This report follows a computed minibinder against a DUF4468 domain-containing protein from Chitinophagaceae. No experimental measurements are used; the structures and the binding effects are all computational predictions.

Target sequence: MRKASIIILSLLLFSQTYLFGQETNARRKAIDTYAYQLDTTKSSTDTITFLFDTIQVKAQVQNNRISATCLFKQSKSLLTINFYSRGNILVSVKVREQSPHMSDMFSNSSFYYDKGQLFDVEYFYTVRPCMAIPMDKSIYEQYGYNPNLNADFLKQFVLRLYGKIKSM

Starting design: MFAFFDRVVDEFLYELYENGLLDDDTEVTFHQRGDGPVLIRYTSDKREMEAEAFPDGTIKILSLRRLQ

Predicted structure:
């Protein structure tokens, strides 16, 4: 019965409760505070719509903030990508992928830059299962995550998209 | 190639499904910063668990609590 992983076996056993040590990078926190200020500041926007690598993109461009929605035709995944800049320098990109099947299943990827160099990343994924999901789909598709939009893809994709938007 | 984060998510959810640990009252979250371990949080009406998955394949259980 070696079917259970060490994680599953641990779920069946009692254990002591220990708290994580939590580390907060001051550089990342400062960038997140700035991004929040941009998110809450009223500003005029220009809207552009275009096709990028067969992906339908609609972007709302503001001073120092760009919000883009990307529709991937094959998976029907919808990405919301927020680009944050300071003085023409990109400082953060935040990507939210929302499941086309369940609205409360999502992933977040955050990229942090200093002088154009990526120095930190953060990935977050939440799953709340639906009992009606067919089991003939991949685990990712069952729970609303698109297996073609992995972390390595997103790292390069967001920079390419940012460059395209800024060139327009 | 599958990123480490994506592999952890796929493998953990598959194991939970195979063992009947994914039902309507379940929430699972996965969180990674940098090249660090993936923090896994499992919550249901019956139990809570926190664990770290490391790139070398090791799993460290940080907490496990029965709620019933």
């Amino acid at each position: 019965m070696r079917k259970a992983s060490i994680i599953i076996l641990s779920l069946l056993l009692f254990s002591q409760t220990y708290l994580f040590g939590q580390e907060t990078n001051a550089r990342r926190k400062a960038i997140d505070t700035y991004a929040y200020q941009l998110d809450t500041t009223k500003s005029s926007t220009d809207t552009i719509t275009f096709l990028f690598d067969t992906i339908q993109v609609k972007a709302q461009v503001q001073n120092n903030r760009i919000s883009a929605t990307c529709l991937f035709k094959q998976s029907k995944s919808l990405l919301t990508i927020n680009f944050y800049s300071r003085g023409n320098i990109l400082v953060s990109v935040k990507v939210r992928e929302q499941s086309p099947h369940m609205s409360d299943m999502f992933s977040n990827s955050s990229f942090y830059y200093d002088k154009g160099q990526l120095f930190d990343v953060e990935y977050f994924y939440t799953v709340r299962p639906c009992m009606a999901i067919p089991m003939d789909k991949s685990i990712y598709e069952q729970y609303g995550y698109n297996p073609n939009l992995n972390a390595d893809f997103l790292k390069q994709f967001v920079l390419r998209l940012y460059g395209k938007i800024k060139s327009m | 190639m599958f990123a480490f984060f994506d592999r952890v998510v796929d493998e953990f959810l598959y194991e939970l499904y195979e063992n009947g640990l994914l039902d309507d009252d379940t929430e699972v979250t996965f969180h990674q910063r940098g090249d660090g371990p993936v923090l896994i949080r499992y919550t249901s009406d019956k139990r809570e668990m926190e664990a770290e998955a490391f790139p070398d394949g090791t799993i460290k259980i940080l907490s496990l609590r029965r709620l019933q």

The 68-residue binder is modelled with two elements on the target. Its first strand runs beside the target strand Asp120–Val127, with backbone hydrogen bonds from binder Val28, Phe30, Gln32 and Gly34 to target Val127, Tyr125, Tyr123 and Val121. Its first helix lies over a largely greasy, aromatic surface: binder Phe5 and Val9 meet target Tyr123 and Tyr125, while binder Leu13 rests on target Val127 and Ile139. Polar contacts frame this core. Binder Asp6 hydrogen-bonds to target Tyr145, binder His31 to target Glu122, and binder Glu27 forms a salt bridge with target Arg128. Each step below applies its mutations to the incumbent, the best design so far.

## Step 1: R7Y, Q32F, I59L

Quick pass on R7Y, Q32F and I59L: the set seems to hurt binding, by prediction, and the incumbent stays. Binder Gln32 sits mid-strand, bonded through its backbone to target Tyr123 and resting its side chain there too. Arg7 and Ile59 have no steady target contact. The variant's modelled pose is too uncertain to show what Phe32 does, so the cause stays open.

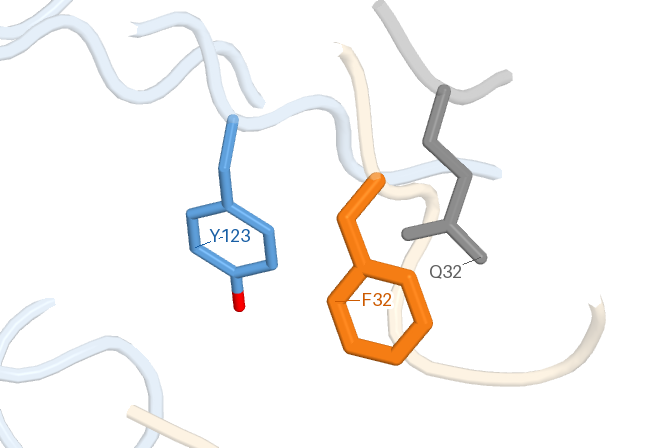
Q32F beside target Tyr123, with the old side chain in gray, the new one in orange and the target in blue. Each close-up shows one of several predicted models, with close polar atoms joined by dashes; the discussion ignores those that don't recur across predictions.

## Step 2: L22P, T26Y, H31V

Upon L22P, T26Y and H31V, the complex with the target is predicted to form far less readily, and none of the three is kept. In the incumbent, loop residue Leu22 covers target Pro129 and Tyr143, Thr26 only grazes the target near Arg128, and His31 hydrogen-bonds to target Glu122 while lying against Phe124. Valine cannot make that side-chain hydrogen bond, which may contribute, but the new contacts cannot be read reliably and the three changes are not separated.

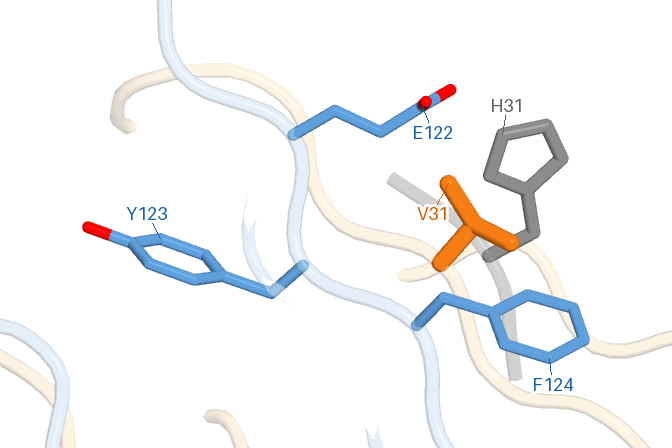
H31V near target Glu122, Tyr123 and Phe124.

## Step 3: Y14M, V28K, G34Y

Y14M, V28K and G34Y are worth a look together, because the set is predicted to impair binding to the target by a wide margin. The incumbent is unchanged. Binder Tyr14 rests on target Ile139 from the helix; Val28 and Gly34 sit near the two ends of the strand pairing, bonded through their backbones to target Val127 and Val121. One possible factor is the charge that lysine brings to a spot beside valine and proline. No trustworthy pose is available to test this.

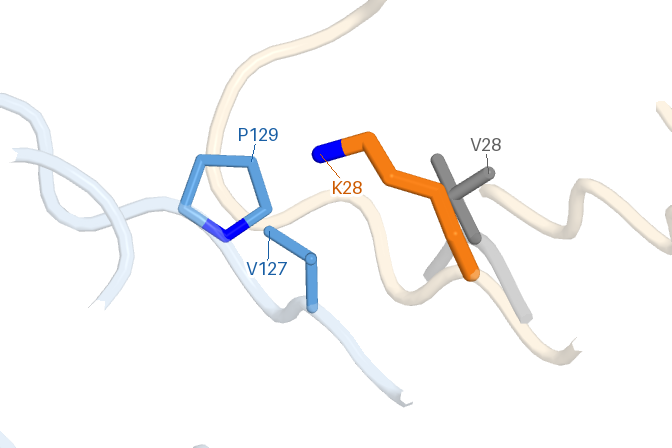
V28K near target Val127 and Pro129, with the variant laid onto the earlier design's pose.

## Step 4: H31M, I40W, E50Y, L64S

In our computational screen, H31M, I40W, E50Y and L64S are together predicted to weaken binding greatly, so the incumbent holds. Only His31 has a steady target contact, its hydrogen bond to Glu122 and its packing against Phe124. Methionine keeps bulk but cannot replace the hydrogen bond, a plausible part of the loss. The other three positions lie away from the modelled interface, and changes there could instead disturb the binder's own fold; the uncertain pose does not settle it.

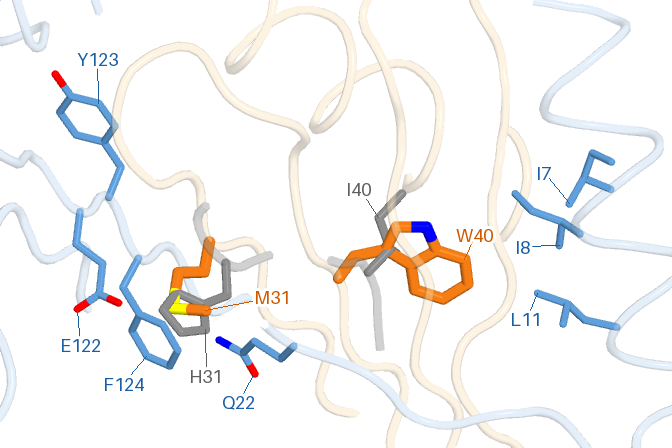
H31M and I40W, with target Glu122, Tyr123 and Phe124 among the residues drawn.

## Step 5: A3E, F30H, R33K, E52D

Quick pass on A3E, F30H, R33K and E52D: by prediction, the set seems to hurt binding badly, and it is dropped. Binder Phe30 pairs with target Tyr125 through its backbone and lays its ring on the same residue. Arg33 touches target Asp120 but also sits near the like-charged Arg28. Ala3 is at the edge of the contact and Glu52 is outside it. Histidine is more polar than phenylalanine, which may suit the spot on Tyr125 less well, though no reliable pose confirms it.

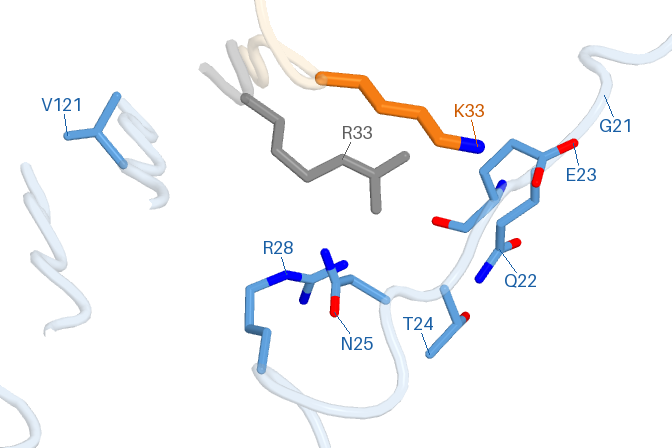
R33K near target Arg28 and Val121, with the variant laid onto the earlier design's pose.

## Step 6: L13R, G34D, I61V

Upon L13R, G34D and I61V, the complex is predicted to form far less readily, and the incumbent remains. Binder Leu13 points into a nonpolar patch made by target Val127 and Ile139. Gly34 holds a backbone hydrogen bond to target Val121, and Ile61 has no steady contact. A charged arginine is a poor chemical match for that patch, a likely contributor, although the pose is unreliable and the set is mixed.

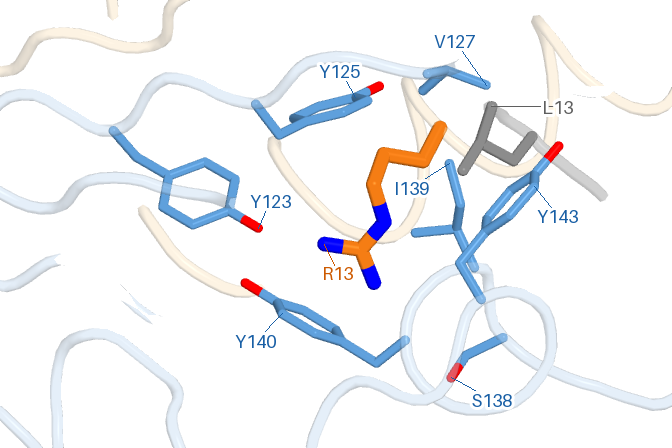
L13R near target Val127, Ile139 and Tyr143.

## Step 7: M1S, V9I, D24P, R65E

M1S, V9I, D24P and R65E are worth a look as a set, because together they are predicted to improve binding to the target. All four carry forward in the new incumbent. Binder Ile9 stays on target Tyr125, as Val9 did, with a slightly larger nonpolar side chain. Pro24 gives up Asp24's contact with target Met131 for a light touch on Pro129. Ser1 and Glu65 have no steady contact. The pose also shifts, and binder Phe2 now reaches target Tyr123, Ala151 and Asp152. That added contact may help, but no single mutation can be credited.

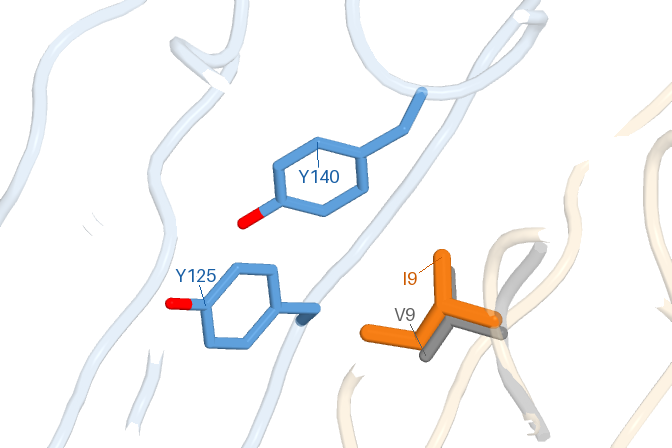
V9I against target Tyr125 and Tyr140.

## Step 8: L13P, V28Y, R33K

In our computational screen, L13P, V28Y and R33K are together predicted to weaken binding, and the incumbent is kept. Binder Leu13, which now also touches target Tyr143, is replaced by a proline with no steady contact. Tyr28 keeps the backbone pairing with target Val127 and adds packing on Val127 and Pro129. Lys33 still lies against target Glu122, but Arg33's salt bridge there is no longer seen. The lost nonpolar contact at position 13 is a reasonable suspect, not an isolated cause.

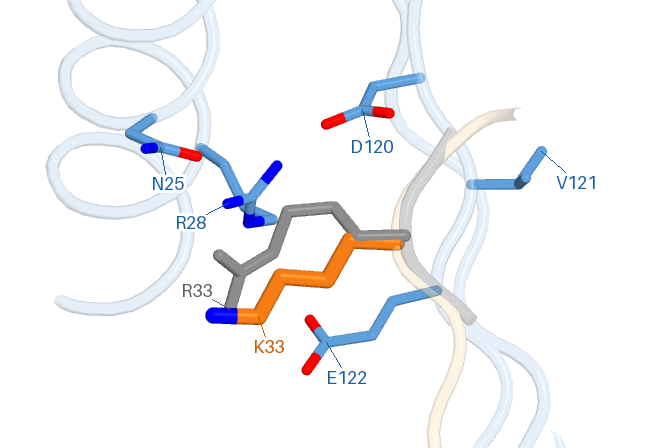
R33K near target Arg28, Asp120 and Glu122.

## Step 9: A3P, L13D, Y17L, L22F

Quick pass on A3P, L13D, Y17L and L22F: the set seems to hurt binding, by prediction, and is not carried forward. Asp13 loses all of Leu13's contacts with target Val127, Ile139 and Tyr143. Leu17 drops Tyr17's packing on target Ile133 and Met135, and Pro3 loses a faint touch on Asp152. Phe22, by contrast, keeps Pro129 and gains Met131. That gain evidently does not offset the rest; a charged side chain facing a greasy patch is one likely cost.

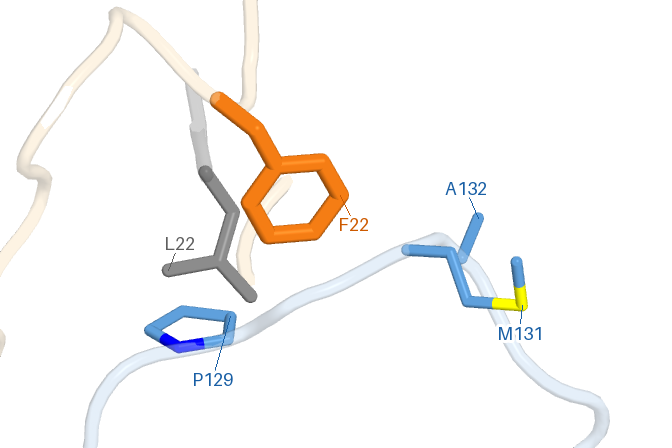
L22F at target Pro129 and Met131, with the old binder laid onto the new pose.

## Step 10: D10E, V28I, F30I, H31E

Upon D10E, V28I, F30I and H31E, the complex is predicted to form far less readily, and the incumbent stands. Three of these mutations sit side by side on the pairing strand, where Val28 and Phe30 bond through their backbones to target Val127 and Tyr125, and His31 hydrogen-bonds to target Glu122. Asp10 only grazes the target's helix. Glu31 would put one negative charge near another, a probable penalty, but the pose is too uncertain to rank the four changes.

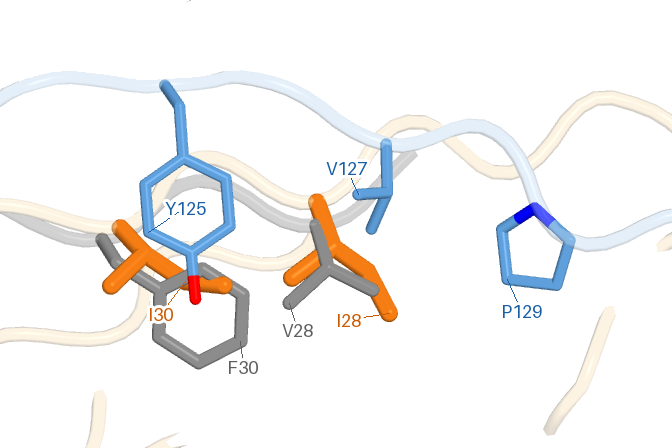
V28I and F30I near target Tyr125, Val127 and Pro129.

## Step 11: L13H

L13H is worth a look on its own, because it is predicted to impair binding to the target. Leucine stays. Here the position is isolated: His13 still rests on target Ile139 but loses Val127 and Tyr143. Binder Phe2 also trades Asp152 and Lys155 for Asn150. The simplest inference is that a more polar ring fits this nonpolar patch less well than leucine does.

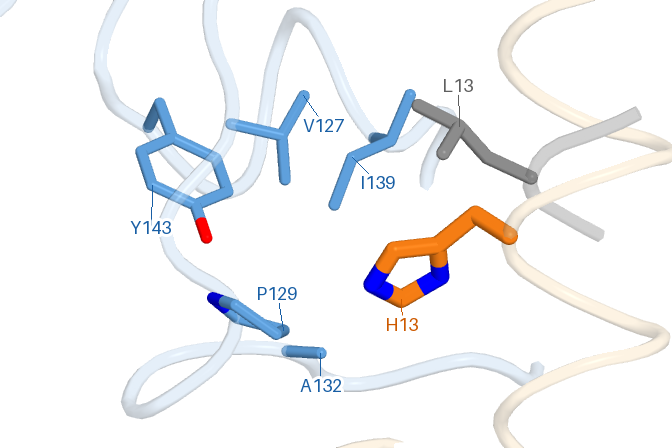
L13H near target Val127, Ile139 and Tyr143.

## Step 12: F5S, Y14F, F30L

In our computational screen, F5S, Y14F and F30L are together predicted to weaken binding greatly, so the incumbent is unchanged. Ser5 loses Phe5's packing on target Tyr123 and Tyr125. Position 14 has no steady contact before or after. Leu30 keeps the backbone hydrogen bonding to target Tyr125 and also lies against it. The contacts therefore point towards Phe5, whose large aromatic side chain serine cannot replace, though the set does not prove it.

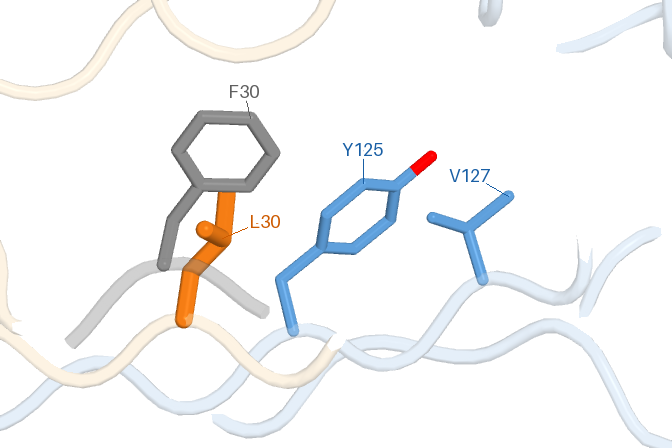
F30L beside target Tyr125 and Val127.

## Step 13: I9T

Quick pass on I9T: it seems to hurt binding, by prediction, and isoleucine is retained. Thr9 still touches target Tyr125, so the listed contact survives. The pose shifts, with binder Phe2 moving from Asp152 and Lys155 to Asn150, and Phe5 gaining Phe124. Threonine is smaller and more polar than isoleucine, which may weaken the packing on the tyrosine.

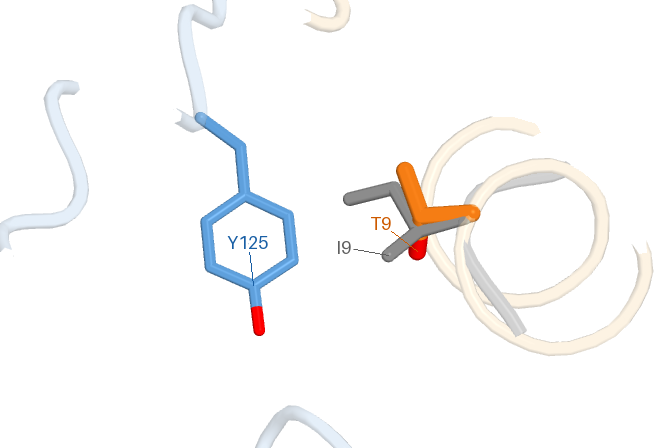
I9T against target Tyr125, with the old binder laid onto the new pose.

## Step 14: F2W, A3D, L13Q

Upon F2W, A3D and L13Q, the complex is predicted to form less readily, and none of the mutations is adopted. Trp2 finds plenty to touch, keeping target Tyr123 and Ala151 and adding Tyr140 and Asn150, while giving up Val121, Asp152 and Lys155. Asp3 has no steady contact. Gln13 holds only Ile139, losing Val127 and Tyr143. A polar side chain at position 13 again looks like a plausible cost, but the combination leaves tryptophan unjudged.

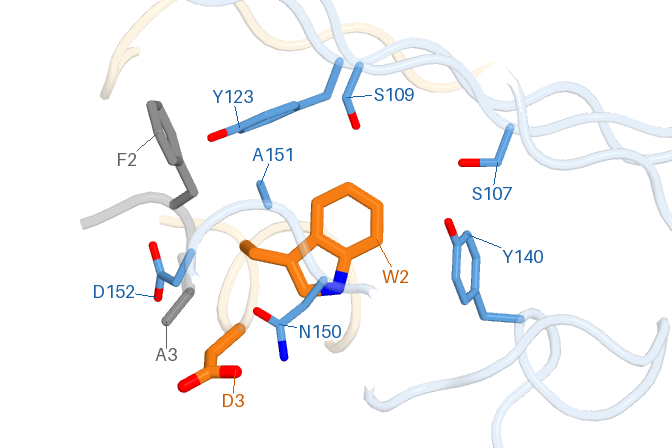
F2W and A3D near target Tyr123, Tyr140, Asn150 and Ala151.

## Step 15: T26A

T26A is worth a look alone, because it is predicted to improve binding to the target. Alanine joins the incumbent. Both side chains rest on target Pro129, so the direct contact hardly changes. As the pose shifts, binder Val28 gains Pro129 and Phe2 gains Asn150, while Phe2 loses Asp152 and Lys155. The smaller, nonpolar alanine may simply suit the proline better; the contact list alone does not settle it.

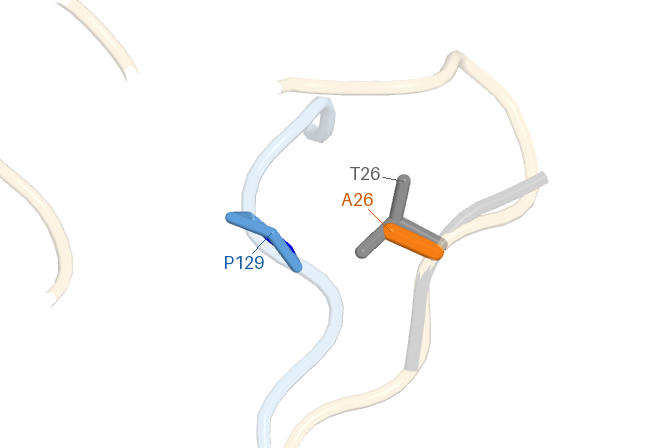
T26A at target Pro129, with the old binder laid onto the new pose.

## Step 16: Y17H

In our computational screen, Y17H is predicted to leave binding about unchanged, so the incumbent keeps its tyrosine. Tyr17 has no steady target contact in the current pose, and His17 manages only a light touch on target Ile133. With so little contact on either side, a small effect is unsurprising.

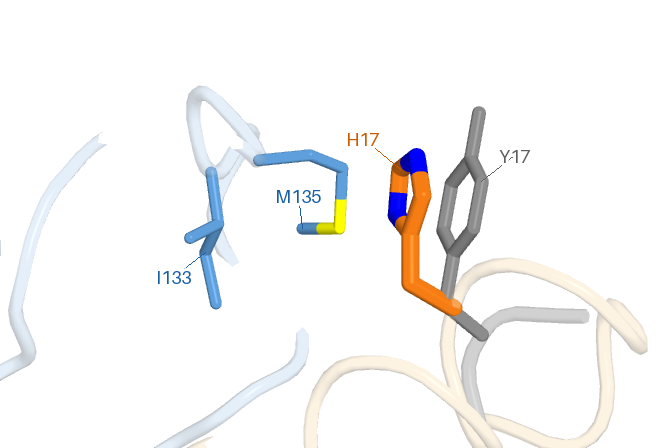
Y17H near target Ile133 and Met135, with the old binder laid onto the new pose.

## Step 17: Y14D, Y17H, T29S

Quick pass on Y14D, Y17H and T29S: the set seems to help binding, by prediction, and all three mutations enter the incumbent. In this shifted pose His17 hydrogen-bonds to target Tyr143, Asp14 grazes Ile139, and Ser29 keeps Phe124 but releases Thr126. Binder Asp6 gains a hydrogen bond to target Tyr140, and Glu27 exchanges Thr126 for Met105. The new polar contacts with the tyrosines may account for the gain. Since Y17H alone is about neutral, the benefit depends on the other changes or on the combination.

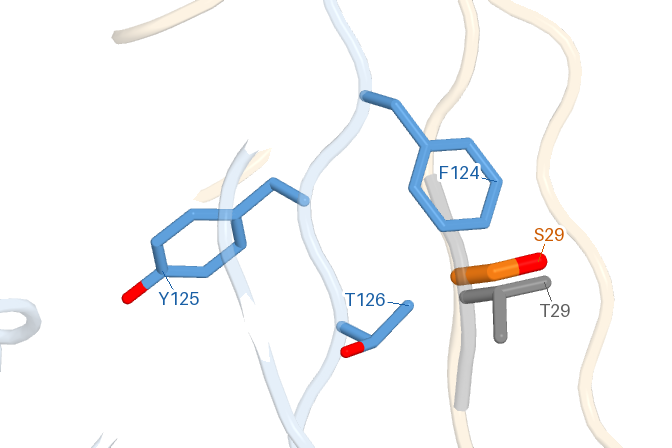
T29S near target Phe124, Tyr125 and Thr126.

## Step 18: F2H, F5E, L13V, E27Q

Upon F2H, F5E, L13V and E27Q, the complex is predicted to form far less readily, and the incumbent remains. His2 barely meets Asn150, where Phe2 covered Tyr123, Asn150 and Ala151. Glu5 loses target Tyr123, Phe124 and Tyr125 altogether. Val13 keeps Ile139 and gains Pro129 but misses Val127 and Tyr143, and Gln27 holds Met105 without the salt bridge to Arg128. Putting a charge in place of Phe5's aromatic ring is a likely part of the damage, shared with the others in unknown proportion.

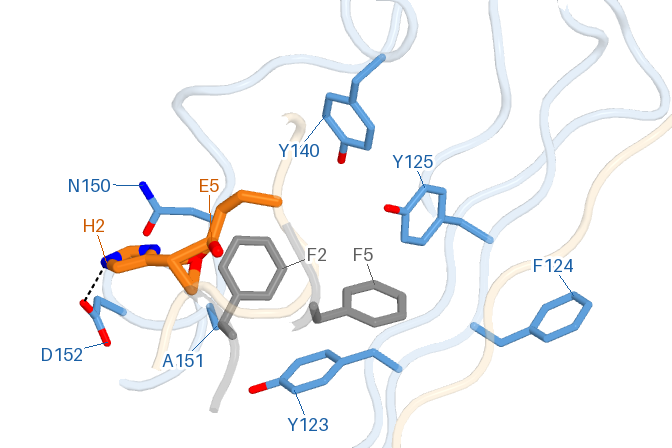
F2H and F5E near target Tyr123, Phe124, Tyr125 and Asn150.

## Step 19: F2L

F2L is worth a look by itself, because it is predicted to leave binding to the target about where it was. Phenylalanine stays in the incumbent. Leu2 keeps target Tyr123, Asn150 and Ala151 and adds Asp152; elsewhere, binder Ile9 gains Ile139 and Leu16 loses Pro129. Both side chains are nonpolar and sizeable, which may be why they are interchangeable here.

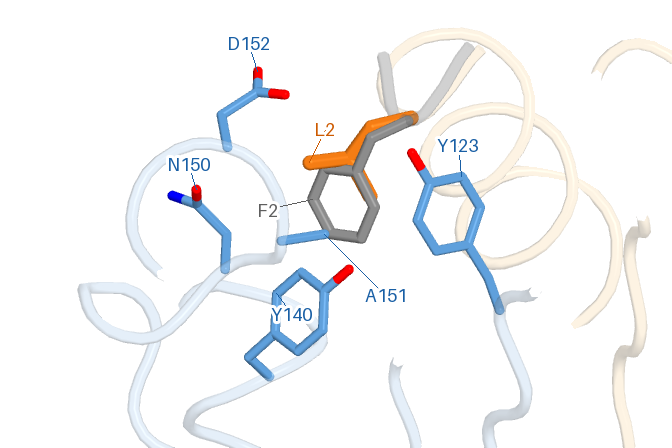
F2L near target Tyr123, Asn150, Ala151 and Asp152.

## The best design

The overall best is the design from step 17. It carries M1S, V9I, Y14D, Y17H, D24P, T26A, T29S and R65E, and is predicted to bind far better than the starting design, with a confidently modelled interface.

Final design: SFAFFDRVIDEFLDELHENGLLDPDAEVSFHQRGDGPVLIRYTSDKREMEAEAFPDGTIKILSLERLQ

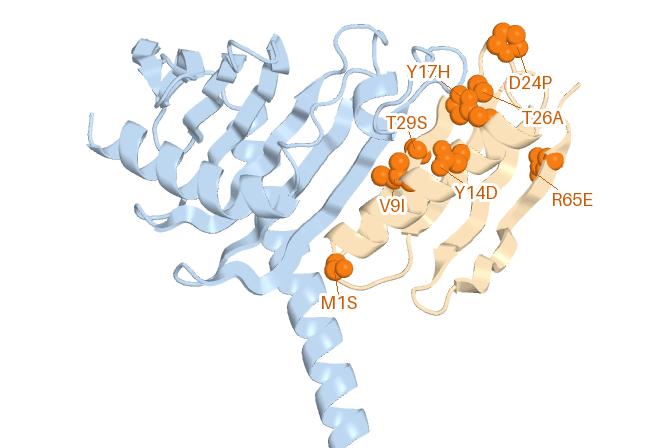
The whole final complex, with the target in pale blue, the binder in pale orange and the side chains that differ from the start as orange spheres.

## What this target wants from a binder

The predictions favor a nonpolar helix face against the target's aromatic patch. Position 13 is the clearest case: leucine reaches Val127, Ile139 and Tyr143, histidine alone is predicted to be worse, and every other replacement tried there falls in a losing set. Position 9 favors isoleucine over threonine on Tyr125. Position 5 appears to need its phenylalanine, since serine and glutamate both lose the aromatic contacts, though only in mixed sets. Position 2 accepts phenylalanine or leucine about equally.

On the strand, the predictions favor keeping the backbone pairing from Val28 to Gly34. Replacements at positions 28, 30, 31, 32, 33 and 34 appear only in losing sets, so caution is warranted, but no single side chain there is proven essential. His31 and Arg33 offer polar or positively charged partners for target Glu122, and Glu27 offers a negative one for Arg128. Near Pro129, a small alanine at position 26 is favored over threonine.

At the helix's polar edge, Asp6 and His17 can hydrogen-bond to target Tyr140 and Tyr143, but histidine at 17 pays off only in combination. What to avoid, on this evidence, is polar or charged side chains at position 13, probably also at position 5, and a negative charge facing Glu122.